Interviewer: The target is the plasmid maintenance system killer from Hyphomicrobiales: MIKTFKHQGLYELFYEGATAKIDKKMHARIIVRLDRLEQVASISELNLPGYDFHSLKGFKPTRYTIHVNGPWCITFEIEDGDVYNVDFEQYH

The starting nanobody, numbered sequentially along its chain, is: QVQLVESGGALVQPGGSLRLSCAASGFTSPIKVARWYRQAPGKEREWVAGMIIKISFTSYEDSVKGRFTISRDDARNTVYLQMNSLKPEDTAVYYCNVYSDGRYWGQGTQVTVSS

The predicted pose of the binder on its target:
Amino acid sequence: MIKTFKHQGLYELFYEGATAKIDKKMHARIIVRLDRLEQVASISELNLPGYDFHSLKGFKPTRYTIHVNGPWCITFEIEDGDVYNVDFEQYH
Amino acid sequence: QVQLVESGGALVQPGGSLRLSCAASGFTSPIKVARWYRQAPGKEREWVAGMIIKISFTSYEDSVKGRFTISRDDARNTVYLQMNSLKPEDTAVYYCNVYSDGRYWGQGTQVTVSS
Repeated sequence: MIKTFKHQGLYELFYEGATAKIDKKMHARIIVRLDRLEQVASISELNLPGYDFHSLKGFKPTRYTIHVNGPWCITFEIEDGDVYNVDFEQYH
Repeated sequence: QVQLVESGGALVQPGGSLRLSCAASGFTSPIKVARWYRQAPGKEREWVAGMIIKISFTSYEDSVKGRFTISRDDARNTVYLQMNSLKPEDTAVYYCNVYSDGRYWGQGTQVTVSS
């Protein structure tokens, strides 16, 4: 289950179904991805077409990323099937 | 005076069906998002199904796809979970979580699937 969010727009999408903090064109793709994170039991379940799932270098604990649209990605940490510090970031 | 009440939990045999209801009263805004969660004894609460009403979007955890259906009755301000082909592993307390002008949890309803 998702336990914490870093990004308020993702929190609003997941629990409230809408946000002004993220372009509306991305809302459906984000909601689908957040629902996948809610049900995940192991990280291998995230190796899905279009997700470009991988780890980010230099983080402890390990942070992961999945692609949403253009430069935008959802980033997070996983511990014992729970998802933490879910953020919405651009490639640099 | 805002209330969110689950009902419809029961003891049922494997292969049986139940319909859970999540009735909202005292709300000044319509429900925008609804999700069902469940918690088995000694386990963490887990997501089961979700609905984003504005865009008619539904989603399900893998183990319940094709067996469970989330739906809504706008006139009654009520969310449902139709559960078919029930299995012993579906035994849990089921909670609804809704958003309207804020986020609300119900008290839970017990579903027991046993011979």

Designer: All the structures and binding effects we discuss are computed, and none is measured.

Interviewer: The first round is Y99H in the binder's CDR3, where the tyrosine rests against the target's Y15 and E16. What happens?

Designer: It is predicted to bind worse, and the variant cannot be placed reliably on the target. Histidine is smaller and more polar, so it may cover that patch less well. The starting sequence remains the working design.

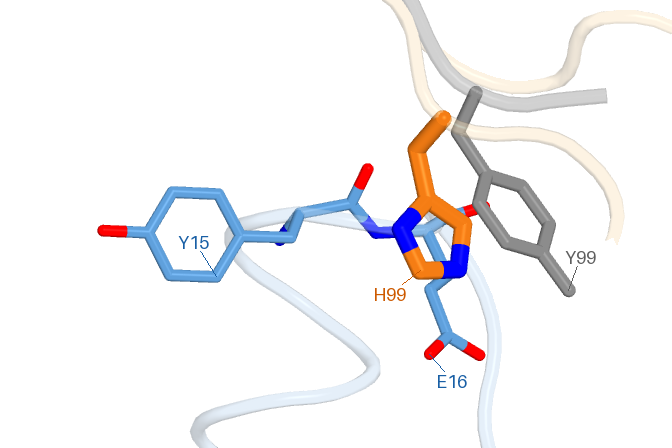
Y99H overlaid on the earlier pose near target Y15 and E16, with the old side chain gray, the new one orange and target residues blue. In every panel, a dashed line is a polar contact in that particular model; the text follows the consensus of the predictions, so the two can differ.

Interviewer: What about R35V in CDR1? This arginine lies against the target's F14, hydrogen-bonds to its backbone and forms a salt bridge with target D35.

Designer: The modelled interface deteriorates, with no dependable pose. Valine has neither the reach nor the charge to make those polar contacts, which probably explains the loss. Arginine stays.

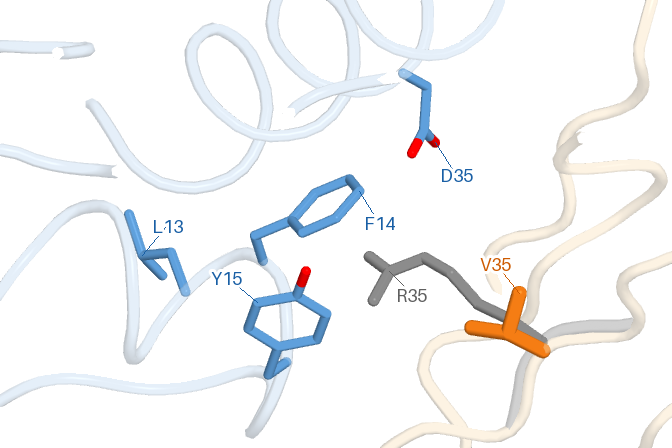
R35V overlaid on the earlier pose, with target F14 and D35.

Interviewer: Y99N puts a small amide in place of the ring touching target Y15 and E16. How does it fare?

Designer: That mutation is predicted to be harmful, so it is dropped. The binding geometry becomes uncertain, perhaps because asparagine offers so little nonpolar surface to the target's tyrosine.

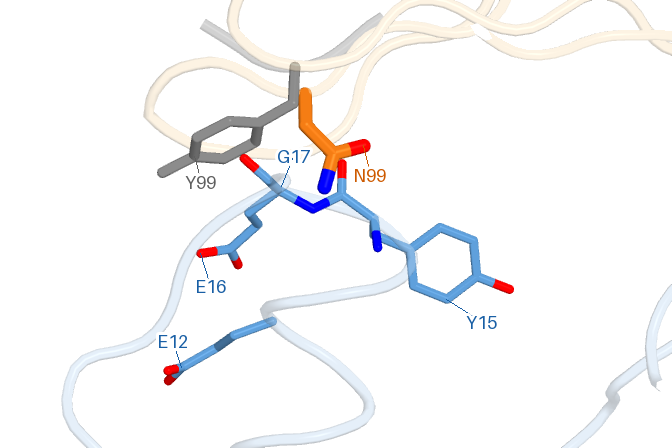
Y99N overlaid on the earlier pose, with target Y15 and E16.

Interviewer: Y99L/R103V changes two CDR3 residues. Both touch target Y15, and Y99 also meets E16.

Designer: The pair is predicted to impair binding and is not kept. No convincing pose emerges. Shorter aliphatic side chains may leave target Y15 poorly covered, but I can't divide the blame between them.

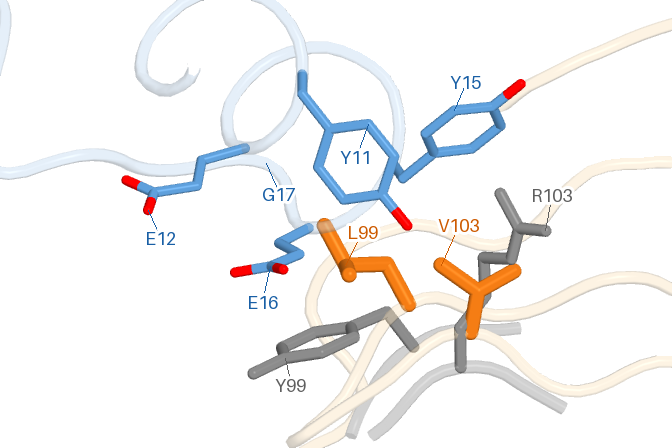
Y99L/R103V overlaid on the earlier pose, with target Y15 and E16.

Interviewer: And Y99F, which removes only the hydroxyl from the ring beside target Y15 and E16?

Designer: The modelled interface improves, and F99 enters the working design. It keeps the contact with target Y15, though not with E16 in this pose. The hydroxyl had no hydrogen bond to the target, so removing it may spare the cost of shielding a polar group from water while preserving the ring.

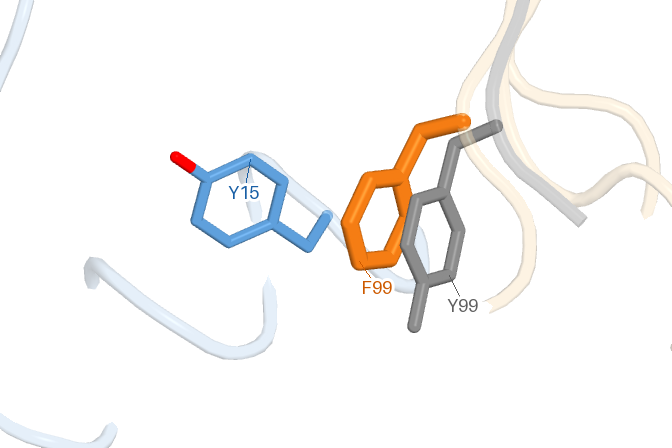
Y99F beside target Y15, with the old binder overlaid on the new pose.

Interviewer: In CDR2, the binder's I52 contacts target G17 and I31, while its I55 just grazes G17. What does I52V/I55T do?

Designer: It is predicted to bind much worse, leaving the placement unresolved. Valine shortens one side chain and threonine makes the other more polar, so the hydrophobic cover around target G17 and I31 probably thins. Either could be responsible, and both isoleucines stay.

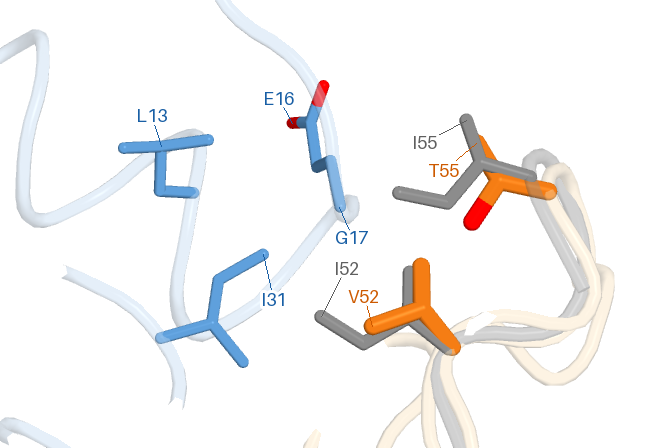
I52V/I55T overlaid on the earlier pose, with target G17 and I31.

Interviewer: Next is F57L/R103H. In the working design, F57 of CDR2 sits against target A28, I31 and V32. The binder's R103 touches and hydrogen-bonds to target Y15, and forms a salt bridge with E38.

Designer: Together they are predicted to be harmful, and neither is kept. There is no trustworthy pose to inspect. Leucine gives up a broad ring, while histidine is shorter than arginine and mostly neutral, so either loss might matter.

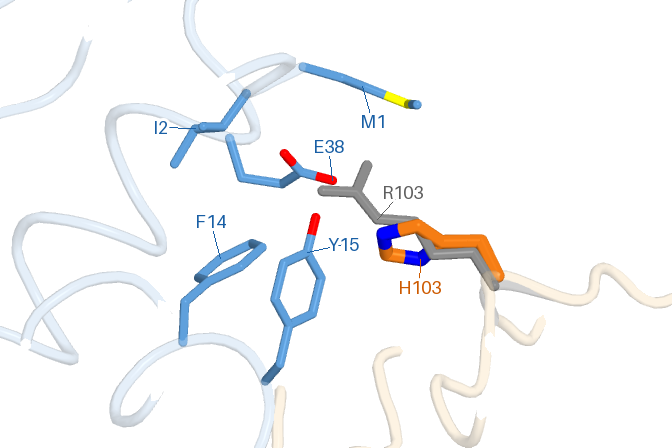
The R103H mutation overlaid on the earlier pose, with target Y15 and E38.

Interviewer: What about F57I alone, at that same patch of target A28, I31 and V32?

Designer: The modelled interface deteriorates sharply, and the binder finds no settled position. Isoleucine is hydrophobic too, so I infer that shape matters: a branched chain may not span this helix surface as a flat ring does. F57 stays.

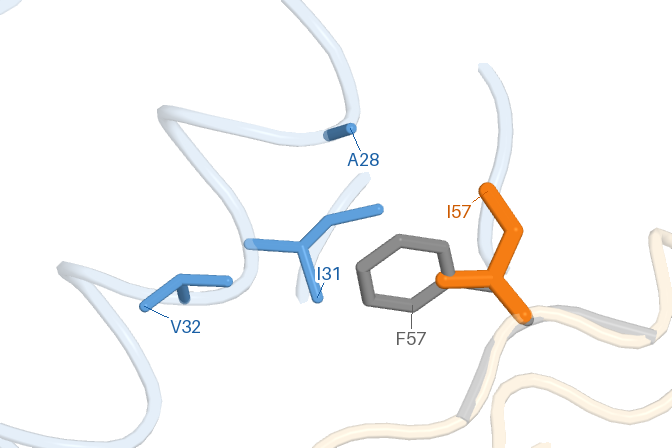
F57I overlaid on the earlier pose, with target A28, I31 and V32.

Interviewer: Then comes R35P/F99L. The binder's R35 touches target F14 and pairs with target D35, and its F99 leans on Y15.

Designer: This is predicted to impair binding severely, with no credible pose, so it is discarded. Proline cannot form the salt bridge and may distort the binder's backbone, while leucine removes an aromatic contact. Their separate effects are unknown.

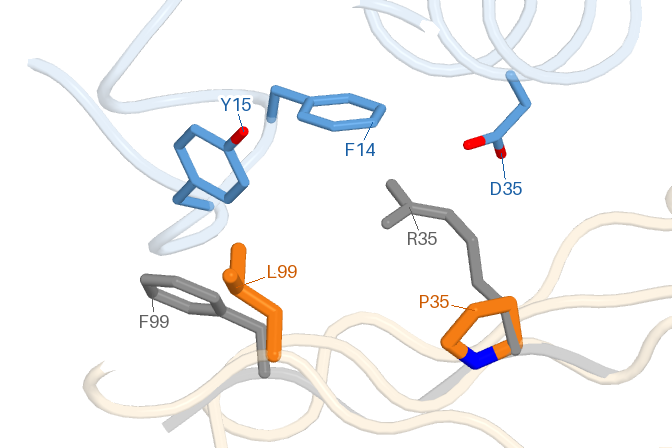
R35P/F99L overlaid on the earlier pose, with target F14, Y15 and D35.

Interviewer: I55Y puts a large ring where the binder's isoleucine only brushes target G17. What is the result?

Designer: It is predicted to be very harmful, and I55 is retained. The pose becomes unreliable. So slight an original contact doesn't explain this, though tyrosine might crowd the target or disturb the CDR2 loop.

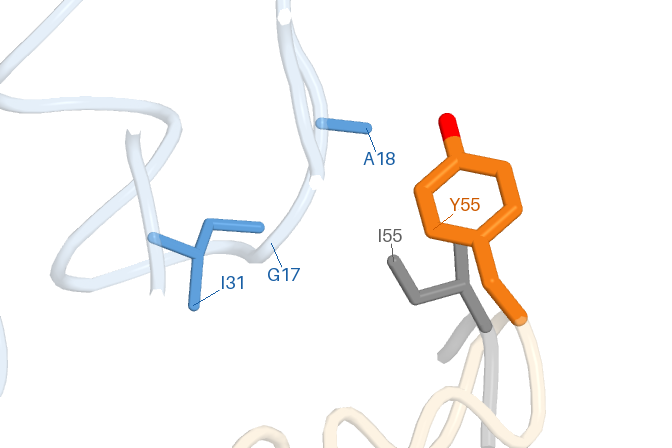
I55Y with target G17, A18 and I31.

Interviewer: F57Y adds a hydroxyl to the ring lying on target A28, I31 and V32. How does that go?

Designer: It is predicted to bind much better and joins F99 in the working design. Y57 still touches target I31 and V32, leaves A28, and gains a hydrogen bond to D35. The likely advantage is keeping the ring while supplying a donor for that carboxylate.

Other contacts rearrange too. In the binder's framework, Y37 reaches target M1, W47 meets E38, and D62 makes a backbone hydrogen bond with Q39. Meanwhile binder I52 loses target G17, F99 slips off Y15, and R103 loses its hydrogen bond to Y15.

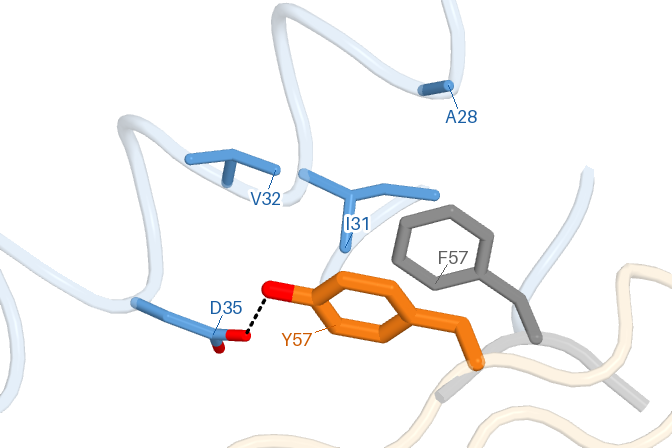
F57Y with target A28, I31, V32 and D35.

Interviewer: The binder's F99 now rests against target E16. What does F99R do?

Designer: The modelled interface deteriorates greatly, and no clear pose survives. A positive charge beside glutamate sounds attractive, but a flexible, charged chain probably substitutes poorly for a nonpolar ring here. Phenylalanine stays.

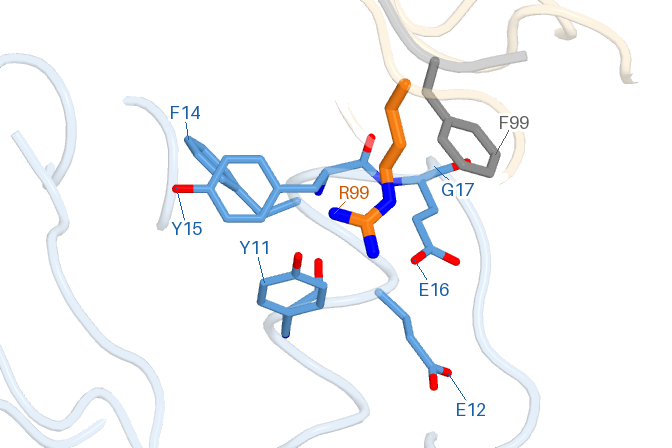
F99R overlaid on the earlier pose, with target Y15 and E16.

Interviewer: Take I52Y/S59K, both in CDR2. I52 touches target I31, and S59 hydrogen-bonds to target D35.

Designer: The combination is predicted to bind far worse and is set aside. The pose shifts. Y52 contacts target G17, I31 and D35 and hydrogen-bonds to D35, while K59 lies against V32 without pairing with the aspartate.

Binder V33, F99 and R103 pick up interactions with target Y15, but Y57 loses its hydrogen bond to D35, and Y37 and W47 lose M1 and E38 respectively. The bulkier pair may displace a better arrangement, though I can't single out either mutation.

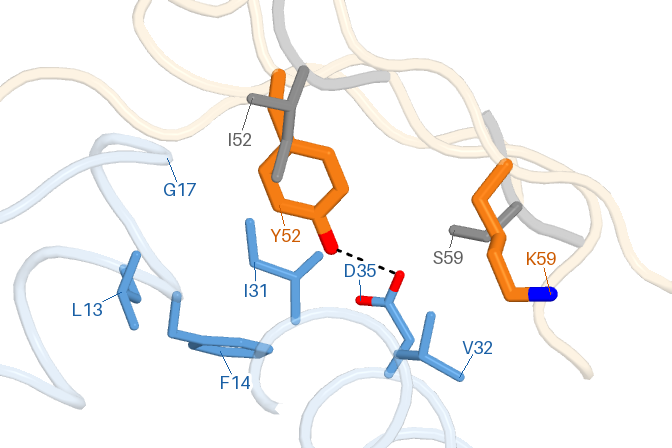
I52Y/S59K with target G17, I31, V32 and D35.

Interviewer: What about F99H, replacing the phenyl ring that touches target E16 in the working design?

Designer: Histidine is predicted to impair binding, so F99 remains. H99 touches target Y15 and E16 and hydrogen-bonds to the Y15 backbone. Binder K32 gains a salt bridge with E16 and V33 reaches Y15, while Y57 loses target V32. Those mostly added contacts don't explain the outcome. Burying a more polar ring may cost more than they repay.

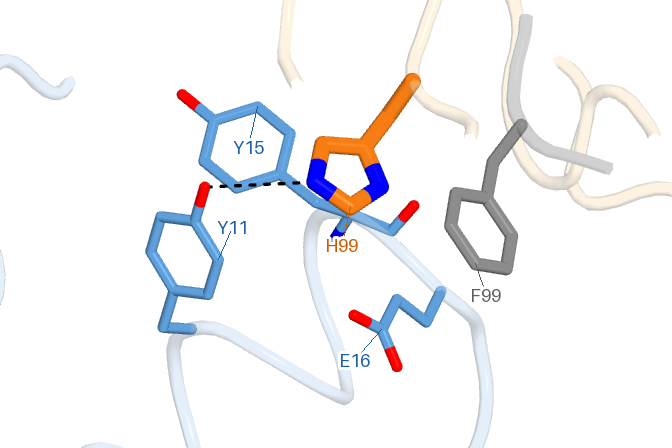
F99H with target Y11, Y15 and E16.

Interviewer: Now T58I/S59A in CDR2. T58 has no lasting contact with the target, and S59 hydrogen-bonds to target D35.

Designer: The pair is predicted to be helpful, and both enter the working design. I58 makes no consistent target contact either, and A59 only skims D35. Elsewhere, binder V33 and F99 regain target Y15, and I52 regains G17. With Y57 already bonding to D35, the serine may be dispensable, and the loop may settle more favorably. Neither mutation can take the credit alone.

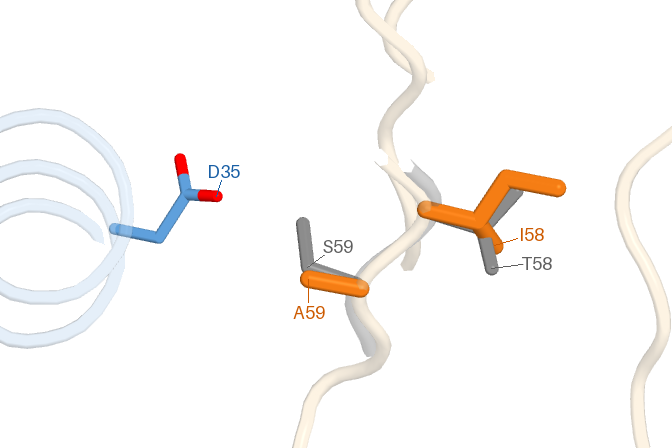
T58I/S59A with target D35.

Interviewer: And Y57Q? The binder's tyrosine lies against target I31, V32 and D35 and hydrogen-bonds to D35.

Designer: It is predicted to bind much worse, with no well-defined placement, so Y57 stays. Glutamine can donate a hydrogen bond, but it lacks the ring that probably both covers the hydrophobic patch and positions the donor.

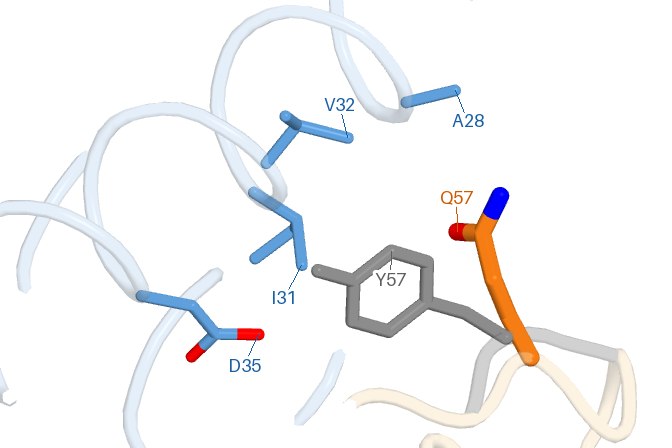
Y57Q overlaid on the earlier pose, with target I31, V32 and D35.

Interviewer: Which design comes out best overall?

Designer: The one carrying F57Y/T58I/S59A/Y99F. It is predicted to bind far better than the start, although confidence in its modelled interface is only moderate. Its sequence is: QVQLVESGGALVQPGGSLRLSCAASGFTSPIKVARWYRQAPGKEREWVAGMIIKISYIAYEDSVKGRFTISRDDARNTVYLQMNSLKPEDTAVYYCNVFSDGRYWGQGTQVTVSS

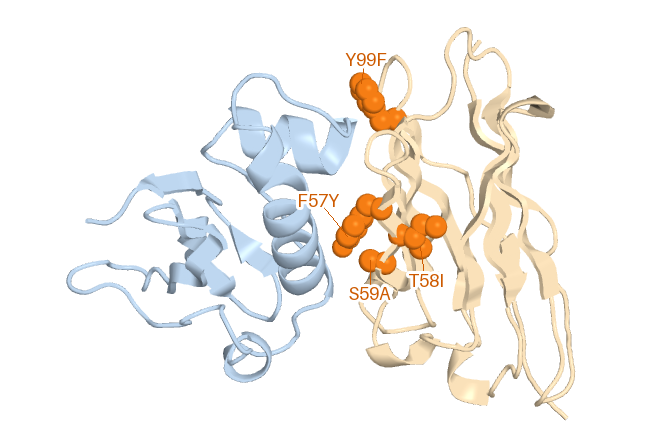
The final complex, with the target pale blue, the binder pale orange and side chains differing from the start as orange spheres.

Interviewer: So what does this target want from a binder?

Designer: The predictions favor an aromatic ring at binder position 57, best a tyrosine that covers target I31 and V32 while bonding to D35. At binder position 99 they favor phenylalanine, a nonpolar ring against target Y15 and E16. They also favor keeping the binder's arginine at 35, which links the target's F14 backbone and D35.

Around these, the preferred design has isoleucines at 52 and 55 near target I31, R103 against Y15, and I58 with A59, supported only as a pair. Its framework residues Y37, W47 and D62 engage the target helix from D35 to Q39, though no mutation tests them.

The predictions argue against losing the ring at 57, putting polar or charged replacements at 99, shortening R35, or adding a bulky ring at 55. They also disfavor enlarging 52 and 59 together, or trimming 52 and 55 together. An extra hydrogen bond seems most useful here when the surrounding nonpolar fit is preserved.